# A minibinder for a Chloroflexota four helix bundle protein

Target, a four helix bundle protein (possibly one domain of it) from a Chloroflexota bacterium: MYQKALFLYDLTWEDCGHLLKDRRGKEVAAQLIRSVGAISANIEEGYGRGYGKDYAYRLRIAQGEARESRGWYWRGRKLLPAEVLDHRLKLLSEIVAMLVPNIKKQRNYKSK

Starting binder: MDDAILREVVRRYRAVLAAGGRFTARDKFKLVVLLSKVLPEDARGIGDPRELDRVLRKAERVAREKGLA

Computed backbone of the complex, before any changes:
Amino acid sequence: MYQKALFLYDLTWEDCGHLLKDRRGKEVAAQLIRSVGAISANIEEGYGRGYGKDYAYRLRIAQGEARESRGWYWRGRKLLPAEVLDHRLKLLSEIVAMLVPNIKKQRNYKSK
Amino acid sequence: MDDAILREVVRRYRAVLAAGGRFTARDKFKLVVLLSKVLPEDARGIGDPRELDRVLRKAERVAREKGLA
């Protein structure tokens, strides 16, 4: 999931080229840079804080950012090629799906 | 399948390999877009360099089979 969030950020960076062609896409681009970047940033921070509930908390934040990123991609749909949009929404859905079992695992960490 | 796009995919992939095999952000962007057009099911959800490389190897095989590479 972390490698996918980093890969997605590189793609999002390039997607801003399409979004910034129209003034209405400016806010979408700004929100995507923030929200997509926050996915990997929260995974990084959670990993550094250890196991269990603290990591699960950060992973839930990353999940929320991934869901928000889907929303911003959809809001920008008219400024993105259809194949680009479809790919980004699919990858974000995969990231959300990968976060679910990891959050559950950390919440149920039995060493505590 | 668009043979011209498939040739472009192979050309870009070979350029990446010649430069040391590391995908830049621009490489990732362009190759995912192009692969989505020629191998749409394989390209769907490509989300890391290993998955990208795997689909690019398939694209190269398809191009060779078609006499384009």

The site is mostly helical. One stretch of the target presents Lys4, Phe7, Asp10, Leu11, Glu14 and His18, and another presents Glu83, Val84, Asp86, His87 and Lys90. The binder meets them with helices 2, 3 and 4 and the loop between the last two. All structures and outcomes here are model predictions, and experiments might show something different. Each variant is built on and compared with the incumbent, the best design so far.

1. Leu31 to Phe replaces a helix 2 residue that has no steady contact with the target. Computed binding goes up, and the variant becomes the incumbent. Phe31 makes no steady contact either, so the interface does not explain the gain. The ring may improve the binder's own packing.

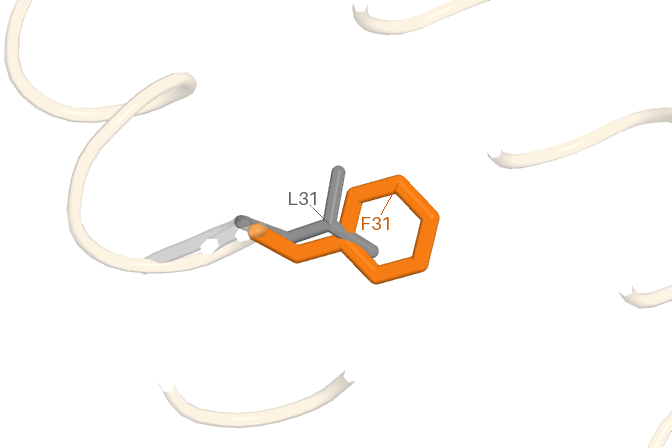
Leu31 to Phe, with the old side chain in gray and the new in orange; target residues, blue in close-ups, are too distant to appear here. Here and below, any dashes link polar atoms that lie close in one sampled model; the text follows the consensus of the predictions, so the two can differ.

2. Lys28 to Glu reverses a helix 2 charge. The lysine lies against the target's Phe7 and Asp10 and forms a salt bridge with the latter. The variant ranks far lower, and no reliable complex emerges. Repulsion between the new carboxylate and Asp10 is the likely cause.

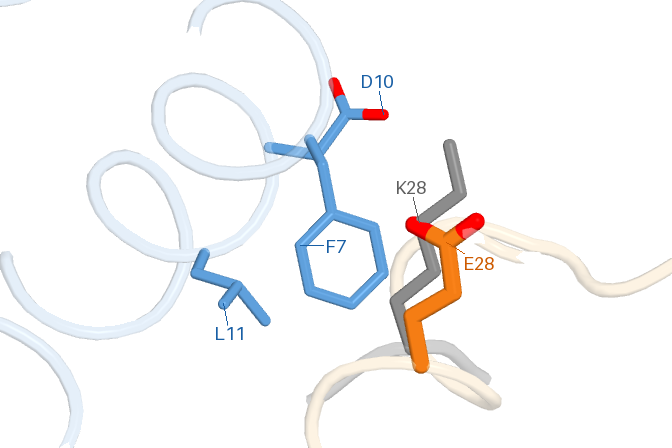
Lys28 to Glu beside target Phe7, Asp10 and Leu11.

3. Gly47 to Trp adds a large ring to the loop, where glycine only grazes the target's Gln3, Lys4, Phe7 and Leu91. Computed binding goes down sharply. The tryptophan rests on target His87, Leu91 and Glu94, while binder Arg44 leaves target Lys90. The added bulk, or the loss of glycine's backbone freedom, probably disturbs the loop's fit.

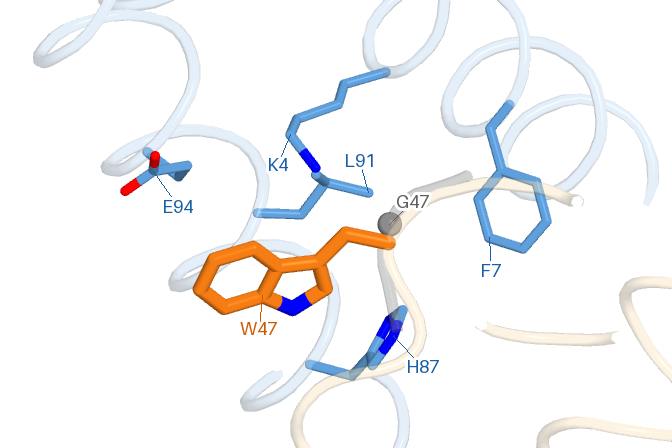
Gly47 to Trp among target Lys4, Phe7, His87, Leu91 and Glu94.

4. Arg44 to Trp changes a helix 3 residue that leans on the target's Lys90. The swap is predicted to impair binding severely. The binder has no dependable placement, perhaps because a broad, rigid ring cannot fit where the flexible arginine lies.

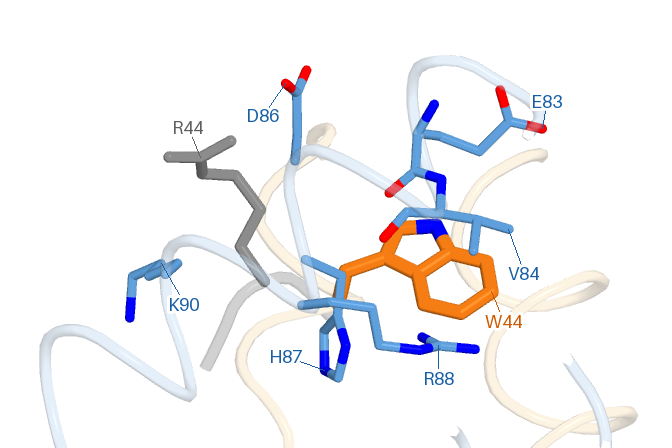
Arg44 to Trp, overlaid on the earlier pose, with target Glu83, Val84, Asp86, His87, Arg88 and Lys90.

5. Glu51 to Lys alters the helix 4 partner in a salt bridge with the target's Lys4. This variant ranks far lower, and its docking is uncertain. The swap likely turns an attraction into a repulsion between lysines.

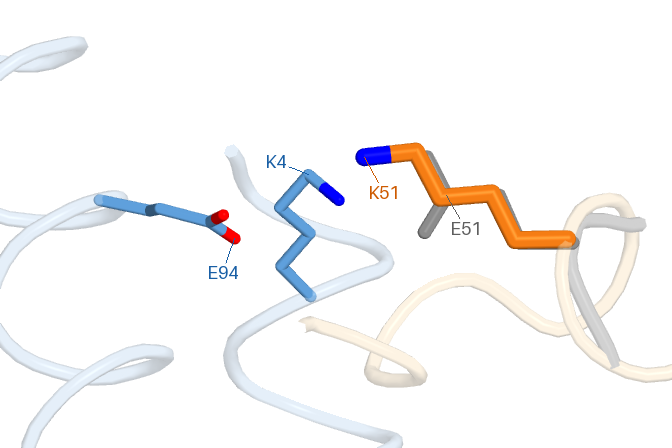
Glu51 to Lys, overlaid on the earlier pose, with target Lys4 and Glu94.

6. Pro49 to Asp replaces a helix 4 residue that sits against the target's Phe7. The swap is predicted to improve binding and joins Phe31 in the incumbent. Asp49 only brushes Phe7, so direct contact does not account for the result. Aspartate often stabilizes the start of a helix, which may be its role here.

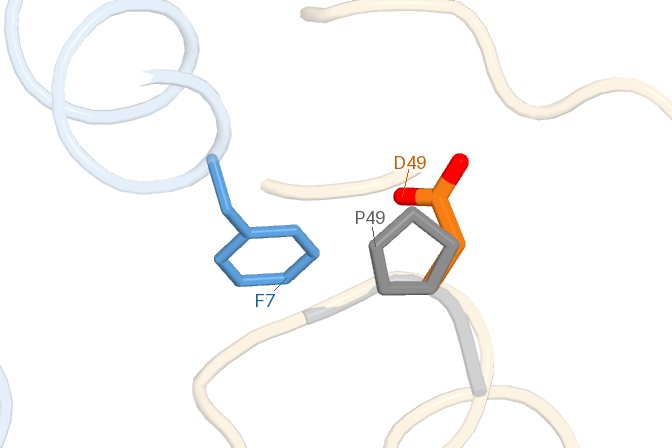
Pro49 to Asp near target Phe7.

7. Ala25 to Pro changes a small helix 2 residue in contact with the target's Asp10 and Glu14. Computed binding is essentially unchanged, and the incumbent keeps alanine. Proline touches the same residues, and is probably tolerated because it is compact and sits early in the helix.

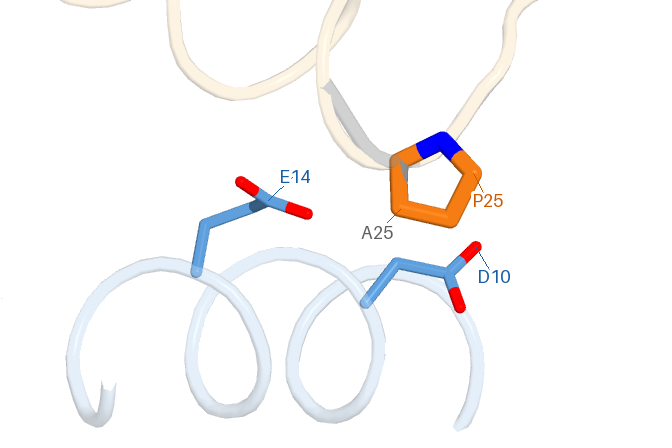
Ala25 to Pro against target Asp10 and Glu14.

8. Val33 to Ala and Leu52 to Val shorten two hydrophobic side chains. Val33, in helix 2, skims the target's Val84, and Leu52, in helix 4, presses on its Phe7. Together the swaps send computed binding far down. Ala33 skims target Glu83 and Val84, and Val52 still reaches Phe7. Binder Lys28 loses its packing on target Asp10, although binder Phe29 gains target Asp15 and binder Lys37 pairs with Glu83. Looser hydrophobic packing may be responsible, but the two swaps cannot be separated.

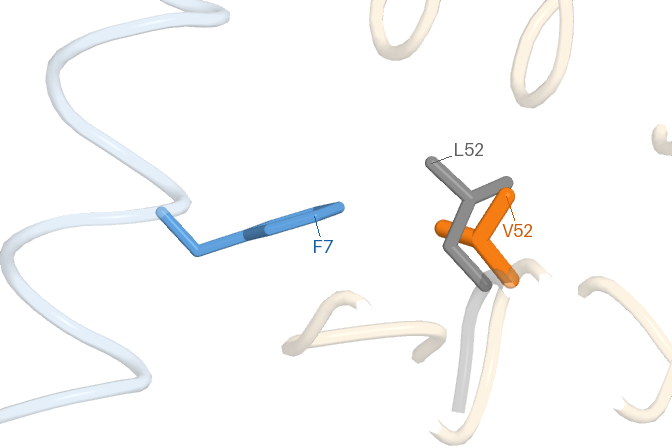
Leu52 to Val beside target Phe7.

9. Ala43 to Leu enlarges a helix 3 residue that just reaches the target's His87. The variant ranks lower. Leucine packs against His87, but binder Arg44 loses its salt bridge to target Asp86 and its contact with Lys90, and binder Arg26 loses its bridge to target Glu14. The larger side chain seems to nudge the binder out of position.

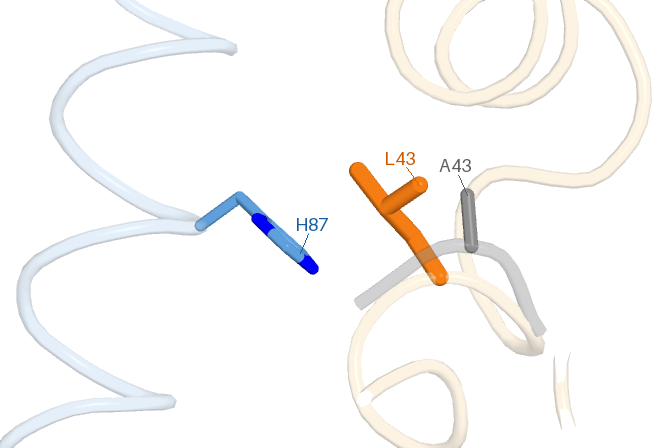
Ala43 to Leu next to target His87.

10. Val32 to Ile comes with Arg44 to Gly. Val32, in helix 2, rests on the target's His87, while Arg44 pairs with its Asp86 and lies along its Lys90. The variant ranks about level, so the incumbent stays. Ile32 reaches target Phe7 and Leu11 as well as His87, and binder Phe29 adds contacts with target Asp15 and Val84. Gly44 has only glancing contact with His87 and Lys90. Better packing may offset the missing salt bridge, and in this setting arginine appears dispensable.

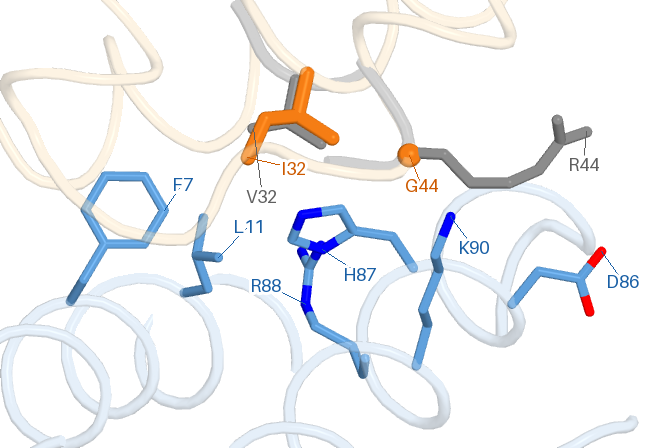
Val32 to Ile and Arg44 to Gly, with target Phe7, Leu11, Asp86, His87, Arg88 and Lys90.

11. Phe29 to Gln is paired with Glu51 to Leu. The helix 2 phenylalanine covers the target's Glu14 and His18, and the glutamate bridges to its Lys4. Computed binding goes down steeply. Gln29 keeps only Glu14, and Leu51 has no lasting contact with the target. Either loss could explain the drop.

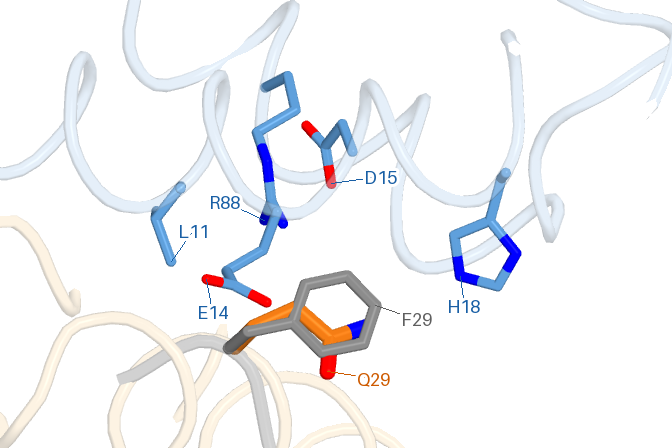
Phe29 to Gln with target Leu11, Glu14, Asp15, His18 and Arg88.

12. Phe29 to Arg and Glu51 to Asp revisit the ring over target Glu14 and His18 and the acid facing target Lys4. The pair is predicted to impair binding greatly. Asp51 keeps the salt bridge. Arg29 holds both packing contacts, bridges to target Asp15 and hydrogen-bonds to His18, but it also comes close to the target's positive Arg88, and binder Arg26 loses its bridge to Glu14. That repulsion may outweigh the new bonds, though the shorter acid could also contribute.

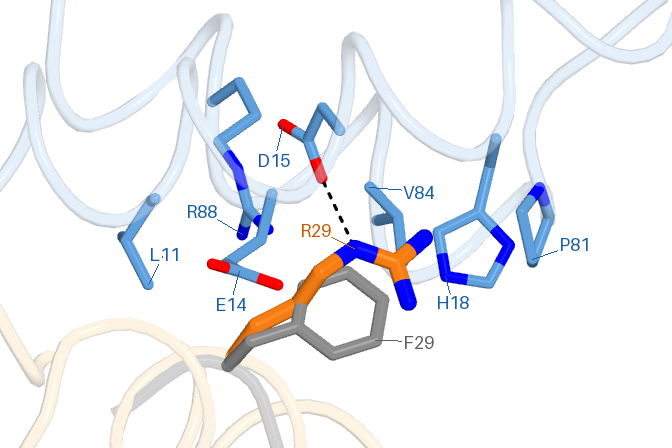
Phe29 to Arg with target Leu11, Glu14, Asp15, His18, Pro81, Val84 and Arg88.

13. Phe29 to Thr again replaces the ring on target Glu14 and His18, this time with Asp48 to Val in the loop, where aspartate lightly touches target Lys4 and Phe7. The variant ranks far lower. Thr29 scarcely reaches target Leu11, Glu14 and Arg88, while Val48 settles on target Gln3 and Lys4. The binder also loses the Arg26 bridge to Glu14 and the packing of Lys28 on Asp10 and Leu52 on Phe7. Threonine may be too small to fill the space, and losing an acid near Lys4 may add to the cost.

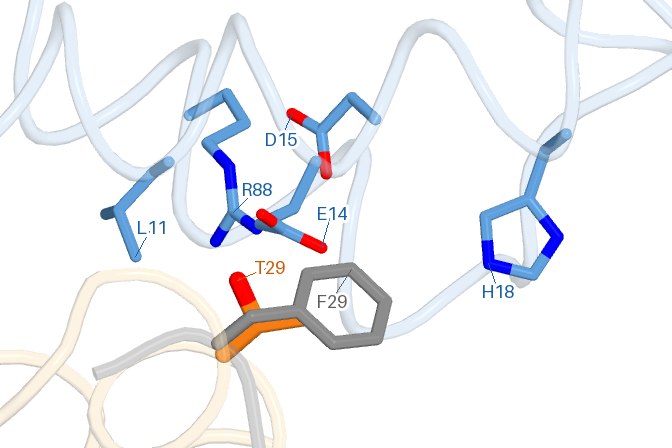
Phe29 to Thr with target Leu11, Glu14, Asp15, His18 and Arg88.

14. Phe29 to His puts a smaller, polar ring at the position facing target Glu14 and His18, and Gly47 to Ile replaces the loop glycine that skirts target Gln3, Lys4, Phe7 and Leu91. Computed binding goes far down, with no trustworthy pose to inspect. Crowding at binder position 47 would fit variant 3, but histidine may share the blame.

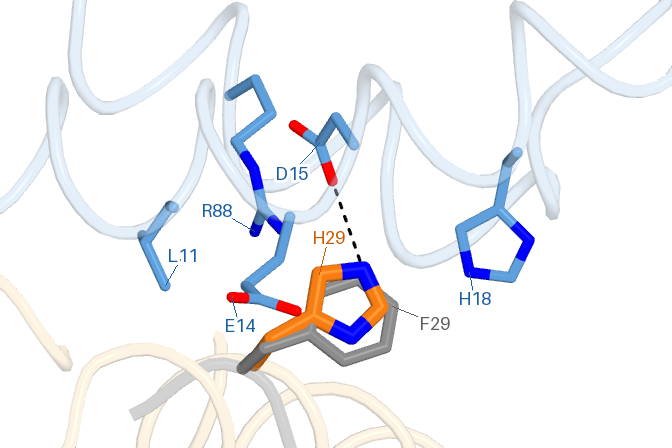
Phe29 to His with target Leu11, Glu14, Asp15, His18 and Arg88.

15. Phe29 to Tyr and Val32 to Ile each add a little to helix 2, where the old residues lie on target Glu14 and His18 and on target His87, respectively. The variant ranks higher and becomes the incumbent. Tyr29 keeps the ring's contacts, adds target Val84 and hydrogen-bonds to His18. Ile32 again spans target Phe7, Leu11 and His87. Both plausibly fill the site better, but neither is tested alone.

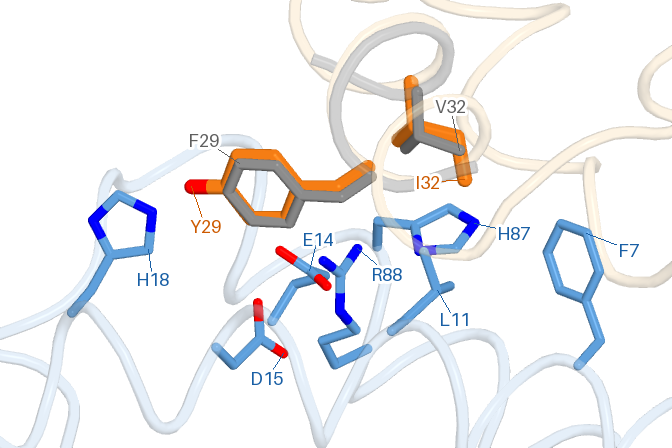
Phe29 to Tyr and Val32 to Ile, with target Phe7, Leu11, Glu14, Asp15, His18, His87 and Arg88.

16. Lys28 to Asn puts a short, neutral residue in place of the lysine that lies on target Phe7 and pairs with target Asp10. The swap is predicted to impair binding and is not kept. Asn28 touches Phe7 but misses Asp10. Binder Tyr29 gains target Leu11 while losing its packing on His18 and Val84, and binder Ala25 leaves target Glu14. Together with variant 2, this suggests that the salt bridge helps hold helix 2 in place.

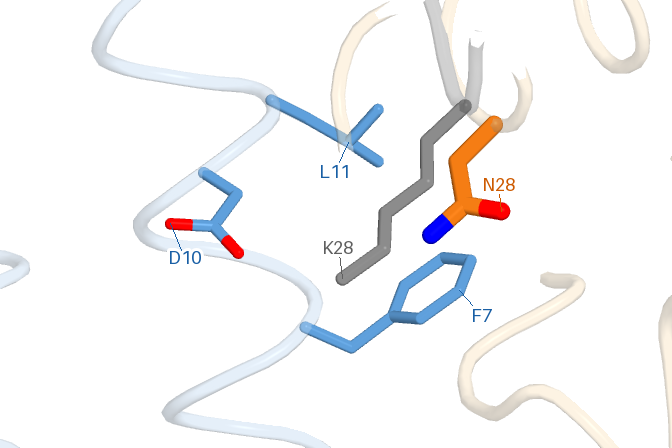
Lys28 to Asn beside target Phe7, Asp10 and Leu11.

The best design overall is variant 15, which carries Phe29 to Tyr, Leu31 to Phe, Val32 to Ile and Pro49 to Asp. It ranks far higher than the start, and its interface is predicted with confidence.

Final binder: MDDAILREVVRRYRAVLAAGGRFTARDKYKFIVLLSKVLPEDARGIGDDRELDRVLRKAERVAREKGLA

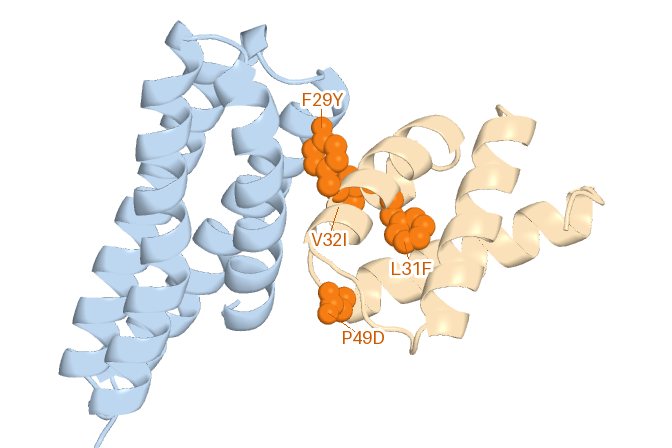
The final complex, with the target in pale blue, the binder in pale orange and the side chains that differ from the start as orange spheres.

The predictions favor a binder that covers the target's Phe7 with hydrophobic side chains, here Ile32, Ile46 and Leu52, with Ile32 also reaching target Leu11 and His87 and the Ile46 backbone hydrogen-bonding to His87. They favor lysine at binder position 28 opposite target Asp10, and an acid at 51 opposite target Lys4. A large aromatic ring appears best at 29, with tyrosine able to hydrogen-bond to target His18, although every swap there comes with a second change. Phe31 and Asp49 are favored despite little direct contact.

Binder position 25 accepts alanine or proline. Arg44 pairs with target Asp86, and the predictions tolerate its removal alongside Ile32, but not its replacement by tryptophan. They argue against reversing the charge at 28 or 51, adding bulk at 43 or 47, and shortening 33 and 52 together, even when such swaps create new contacts.